Substitutions in a minibinder against bacterial NAD(P)H dehydrogenase (quinone)

Target sequence: MFHGKTAMVVVTTGTSEDTYAPDGIDGDILSVLWPIHNGLLRYTGFDVLHPYMAYMPARLEVEGRAAQLAGYKARLQNLSETPRLFFHPAADYGPDERLKPGVQARSGVQRNV

Starting binder sequence: NYLFLFIAIFTPGEPNEDAPVDEKFLNDEPDTPEERVDAKLLKEMAKLTLKVPLETEPIFIKIYQ

In silico complex, binder last:
């Protein structure tokens, strides 16, 4: 399955997926989770899987929550196929600790400026 | 608004499906009825996580926005 330590964040939210869109009032979900994904997990050497998101379970009917649980079970049954989050290796950063000129930002959180 | 979450850690090792989920985190917080729905679902997902044939450990966090 895995040869080293691997982590996945599993999340429920009080509001819909729309509030966590890039222009949503709560901000892009990967940006919200960045301190955990990058600051905690990447920093301590985990391979980090894409998070499992169960948006607004309290606002769904019981069938919706059952579907969220079934979706999680399916994620676990196919865990090795779950995409990893990408983090730039150290070589992508210059002495100012910013991405080097010409390196395309690929984390989904960082941007070229 | 709020986010509740756990971090599922998977390492090569003996399965630990009998390990307890830390219900103190889920039961001792002053939660609203809606937040209790979230906590219950997370507890169920954590129990499923322990059934994966790997050593697992869920770590729970609540974020209020």
């Amino acid at each position: 399955m895995f040869h080293g330590k691997t982590a996945m964040v599993v999340v429920t939210t009080g509001t819909s997926e729309d509030t966590y869109a890039p222009d949503g009032i709560d901000g892009d979900i990967l940006s919200v989770l960045w301190p955990i994904h990058n600051g905690l997990l990447r920093y301590t050497g985990f391979d980090v899987l894409h998070p499992y998101m169960a948006y607004m379970p309290a606002r769904l009917e019981v069938e919706g929550r059952a579907a969220q649980l079934a979706g999680y079970k399916a994620r676990l049954q196919n865990l090795s196929e779950t995409p990893r989050l990408f983090f730039h290796p150290a070589a992508d950063y210059g002495p100012d600790e910013r991405l080097k000129p010409g390196v395309q930002a690929r984390s989904g959180v960082q941007r070229n400026v | 608004n709020y986010l509740f979450l756990f971090i599922a850690i998977f390492t090569p090792g003996e399965p630990n499906e009998d390990a307890p989920v830390d219900e103190k985190f889920l039961n001792d917080e002053p939660d609203t009825p809606e937040e209790r729905v979230d906590a219950k679902l997370l507890k169920e997902m954590a129990k499923l996580t322990l059934k994966v044939p790997l050593e697992t450990e869920p770590i729970f966090i609540k974020i209020y926005q």

All structures and binding changes described here are computed predictions, not measurements.

The starting design is the initial running best. Y2Q changes the binder's Tyr2, in its first strand, which rests against the target's Gly14 and shares a backbone hydrogen bond with it. The variant is predicted to bind less tightly than the running best. Gln2 only grazes the target and the hydrogen bond disappears, suggesting that the flat ring helps seat the strand.

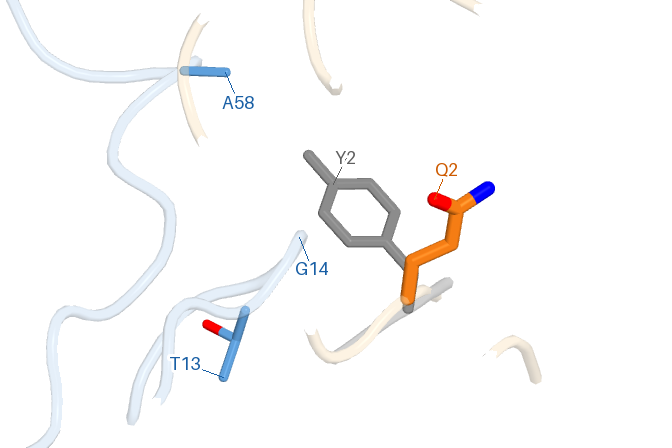
Y2Q near the target's Thr13, Gly14 and Ala58, with the old side chain gray, the new one orange and target residues blue. The close-ups each come from a single predicted structure, whose polar contacts are dashed; the discussion ignores those that don't recur across predictions.

F4N replaces the binder's Phe4, which hydrogen bonds through its backbone to the target's Thr12. Predicted affinity worsens. Asn4 keeps that bond, so the contacts do not explain the loss, although asparagine is generally less suited to strands.

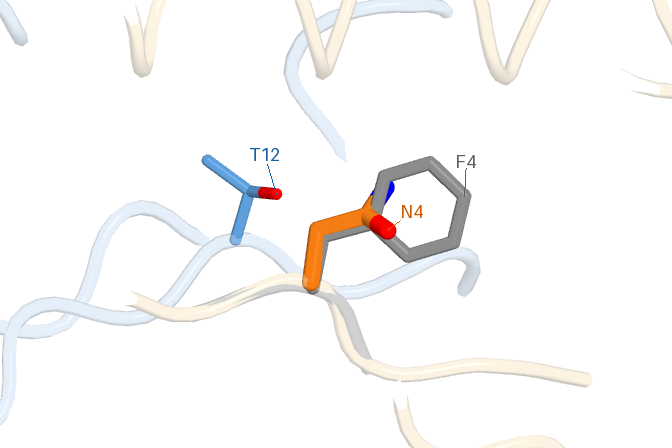
F4N beside the target's Thr12.

Y2N returns to the binder's tyrosine lying against the target's Gly14. The model suggests that it disfavors complex formation. Asn2 retains the backbone hydrogen bond but not the close packing. Both amides fall short here, probably because neither covers glycine as a ring can.

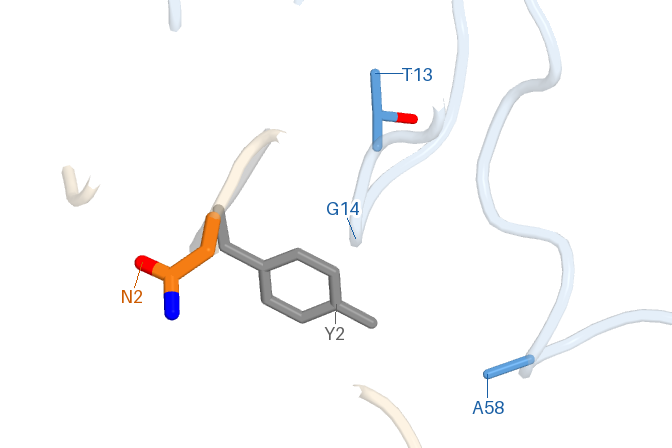
Y2N near the target's Thr13, Gly14 and Ala58.

P12L alters a binder loop where proline brushes the target's Phe2, His3 and Gly4. This design is expected to bind far less tightly than the running best. Leu12 grazes only Gly4. So small a change in contact hints that proline matters for shaping the loop.

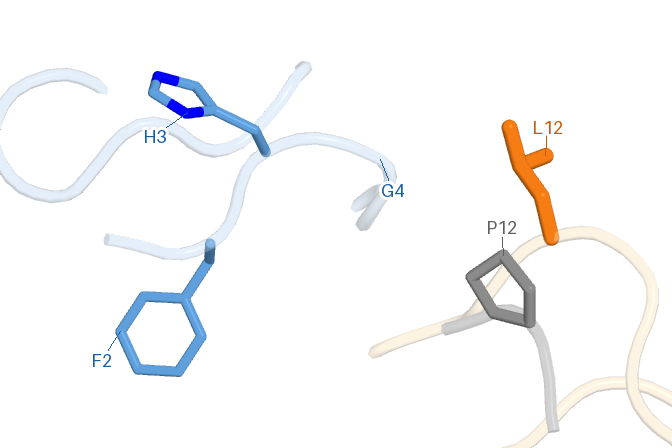
P12L near the target's Phe2, His3 and Gly4.

I7F+P12Y changes that proline along with the binder's Ile7, a strand residue touching the target's Ile36 and Leu41. Computed affinity drops sharply. Phe7 meets the target's Val9, Ile36 and Leu40, while Tyr12 finds no lasting contact. Losing proline again may be responsible, but the two effects cannot be separated.

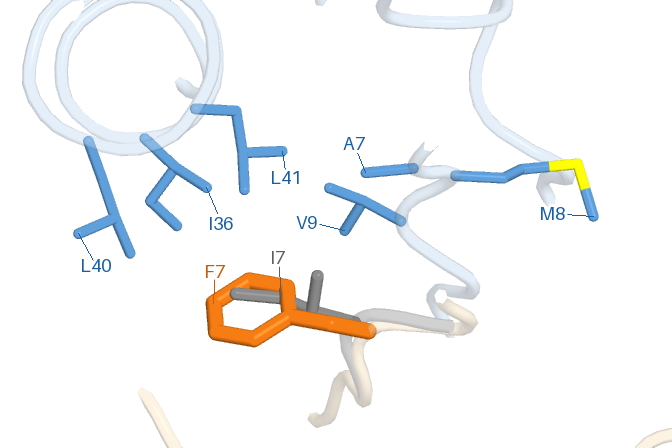
I7F amid the target's Val9, Ile36, Leu40 and Leu41.

L5H replaces the binder's Leu5, which nestles among the target's Val9, Val11 and Ile36. It is predicted to disfavor complex formation. His5 reaches the same three residues, but this greasy patch probably offers its polar nitrogens no partners.

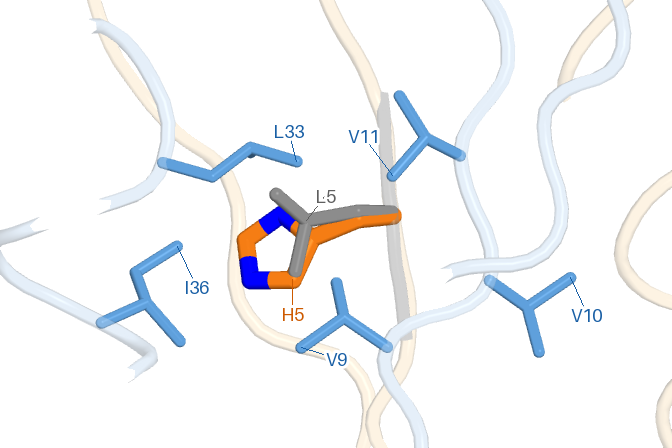
L5H among the target's Val9, Val11 and Ile36.

F10T changes the binder's Phe10, whose ring contacts the target's Phe2, Thr6, Met8, Leu76 and Leu79. The variant should, by prediction, bind less tightly than the running best. Thr10 keeps the backbone hydrogen bond to Thr6 and adds another bond to that residue, which apparently cannot repay the lost hydrophobic packing.

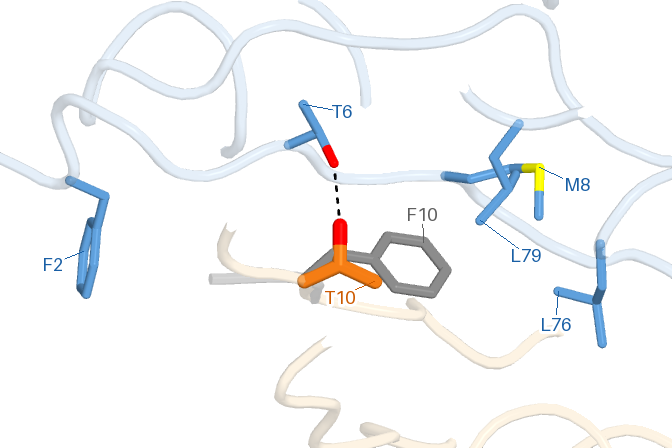
F10T with the target's Phe2, Thr6, Met8, Leu76 and Leu79.

F6W enlarges the binder's Phe6, which touches the target's Val10 and pairs with its backbone. Predicted affinity falls steeply. Trp6 additionally reaches the target's Tyr72, but the binder's Leu42 and Met45 lose hold of Val10. The bulkier ring seems to crowd out these residues of the binder's second helix.

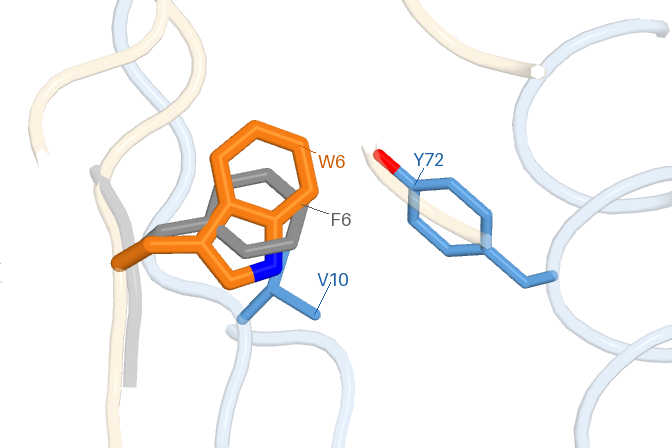
F6W beside the target's Val10 and Tyr72.

F6H puts a smaller ring at the same spot against the target's Val10. It is predicted to favor complex formation and becomes the running best. His6 keeps both interactions with Val10. The binder's Glu34 gains a salt bridge to the target's Arg59, and the binder's Asp38 rearranges its hydrogen bonds, now involving the target's Thr12 and Ala58. A compact ring may let the helix settle differently.

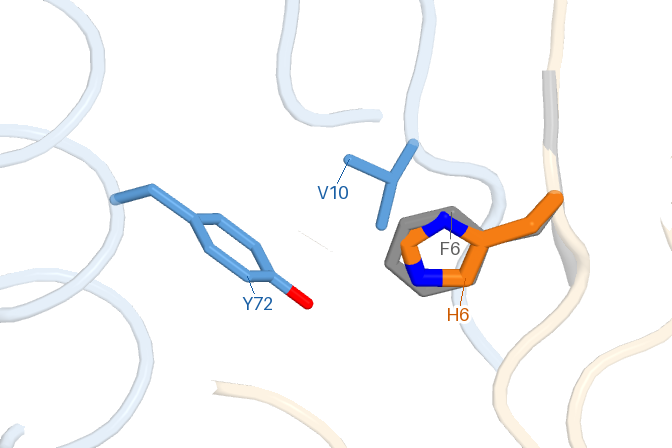
F6H beside the target's Val10 and Tyr72.

On the His6 background, E44M replaces the binder's Glu44, a helix residue touching the target's Leu69. The variant is expected to bind much less tightly than the running best. Met44 still touches Leu69, but the binder's Asp38 loses its bond to the target's Ala58, and the binder's Leu26 now meets the target's Arg65 and Ala66. Removing the charge may disturb how the binder sits.

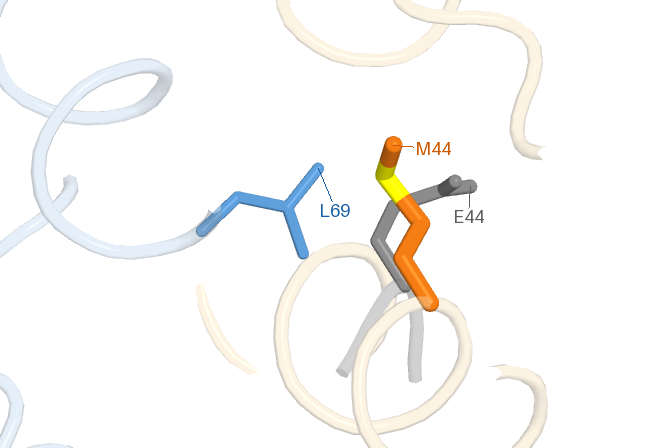
E44M next to the target's Leu69.

D38S+T49S changes two residues of that binder helix. Asp38 contacts the target's Thr12, Pro57 and Ala58, and Thr49 hydrogen bonds to the target's Tyr72. Modelled affinity worsens greatly. Ser49 keeps its bond, but Ser38 retains only a backbone bond to Thr12, and the salt bridge from the binder's Glu34 vanishes. This design alone cannot apportion the loss.

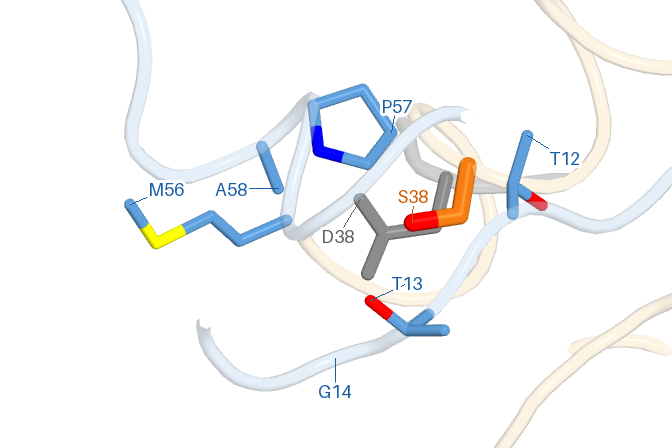
D38S near the target's Thr12, Pro57 and Ala58.

T49S by itself trims a methyl group from the binder residue bonded to the target's Tyr72. It is computed to disfavor complex formation. The hydrogen bond survives, so the methyl may help orient the hydroxyl or fill space. The loss is milder than in the previous design, implying that D38S contributed there.

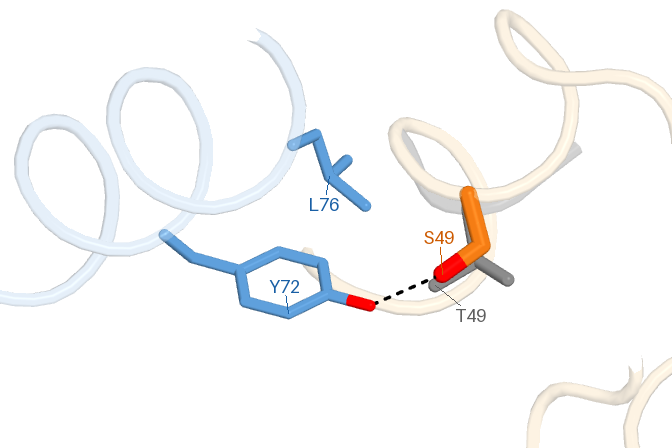
T49S near the target's Tyr72 and Leu76.

D38S+I61L again shortens the binder's aspartate beside the target's Pro57 and Ala58, and changes Ile61 in the binder's second strand, which has no stable target contact. This pair is predicted to bind less tightly than the running best. Leu61 skims the target's Ile36, while Ser38 again misses Pro57 and Ala58. Serine's short reach is a plausible cause, though I61L may share the responsibility.

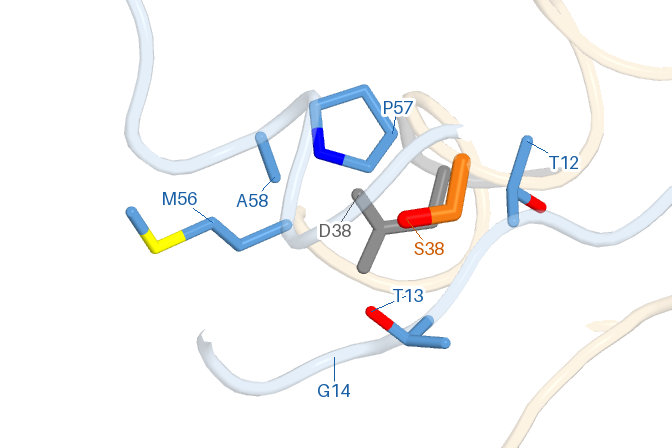
D38S with the target's Thr12, Pro57 and Ala58.

H6F+P58L restores the binder's phenylalanine against the target's Val10 and replaces Pro58, a second-strand binder residue with no lasting target contact. Predicted affinity improves, making this the running best. Leu58 also stays clear of the target. The binder's Tyr2, Leu3 and Ile7 gain contacts with the target's Thr13, Val32 and Ile36, respectively, although the Glu34 salt bridge goes. Because this design differs from the start only by P58L, that substitution appears beneficial, perhaps because leucine supplies the backbone NH that proline lacks for strand pairing.

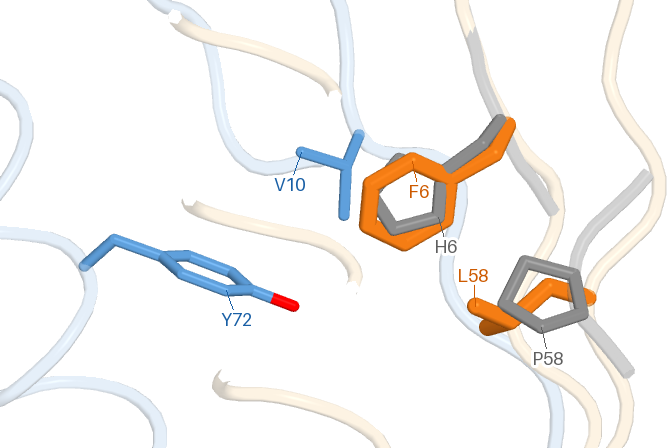
H6F+P58L, with the target's Val10 and Tyr72 drawn.

With Phe6 and Leu58 in place, P30D changes a binder loop proline that has no stable contact with the target. It is predicted to favor complex formation and becomes the running best. Asp30 makes no lasting contact either, but the binder's Phe4 adds a hydrogen bond to the target's Thr12, and the binder's Leu42 now touches Thr12 too. The benefit is presumably indirect, through loop shape or surface charge.

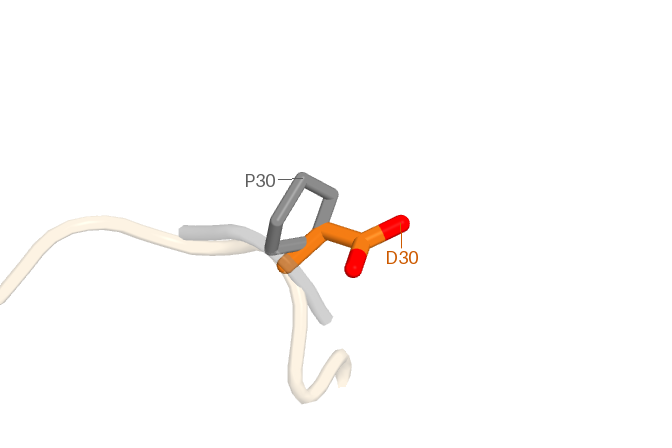
P30D, with no target residue close enough to be drawn.

F6R+I7V changes neighbors in the binder's first strand, where Phe6 touches the target's Val10 and Ile7 touches the target's Ile36 and Leu41. The variant is expected to bind less tightly than the running best. Arg6 keeps only its backbone pairing with Val10, and Val7 no longer reaches Ile36. Each gives up hydrophobic contact, so either could account for the decline.

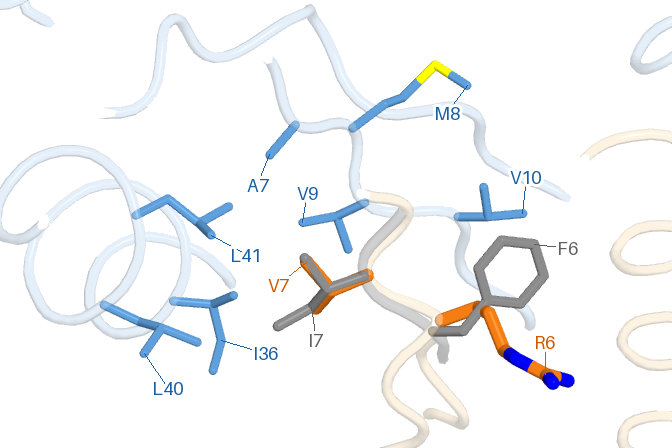
F6R+I7V near the target's Val10, Ile36 and Leu41.

F10S+L48Y replaces the binder's Phe10, now against the target's Phe2, Met8 and Leu79, and the binder's helical Leu48, against the target's Leu69 and Lys73. Predicted affinity is roughly maintained, and the running best stands. Ser10 keeps only the backbone bond to the target's Thr6. Tyr48 preserves leucine's contacts and adds a hydrogen bond to Lys73. That gain may offset the lost ring, but neither substitution is tested alone.

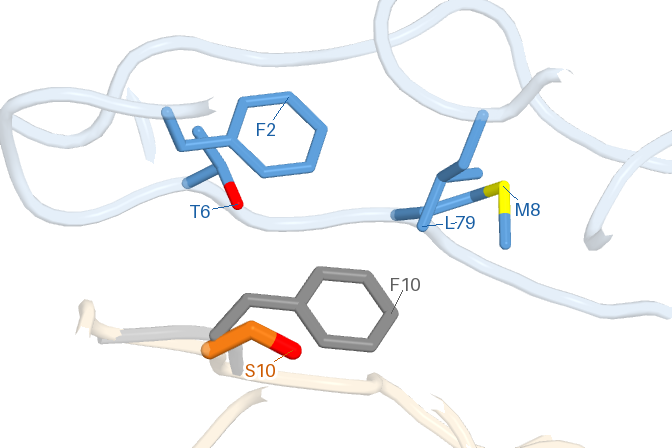
F10S near the target's Phe2, Thr6, Met8 and Leu79.

The best design overall carries P30D+P58L. It is predicted to bind far more tightly than the start, with a confidently modelled interface.

Best binder sequence: NYLFLFIAIFTPGEPNEDAPVDEKFLNDEDDTPEERVDAKLLKEMAKLTLKVPLETELIFIKIYQ

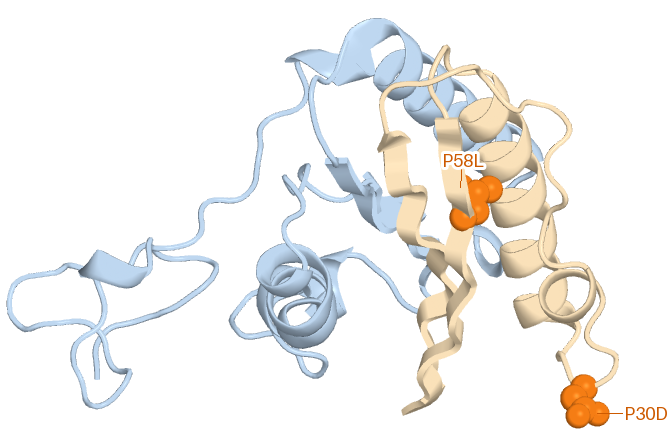
The final complex, with the target pale blue, the binder pale orange and the side chains that differ from the start as orange spheres.

For this target, the predictions favor a binder strand whose positions 2, 4, 6, 8 and 10 pair with the backbone of the target's Gly14, Thr12, Val10, Met8 and Thr6. Along that strand they favor aromatic rings at 2 and 4, aliphatic side chains at 5 and 7, and a modest ring, histidine or phenylalanine, at 6. Phenylalanine is preferred at 10, although serine is tolerated there alongside Tyr48. In the binder's second helix, the predictions support keeping Asp38, Glu44 and Thr49, while Leu41, Leu42, Met45 and Leu48 supply hydrophobic contact.

The predictions argue against polar replacements at binder positions 2, 4 and 5, tryptophan at 6, methionine at 44, serine at 49 and loss of Pro12. They also favor looking beyond the interface, since both retained substitutions replace prolines that make no lasting contact with the target.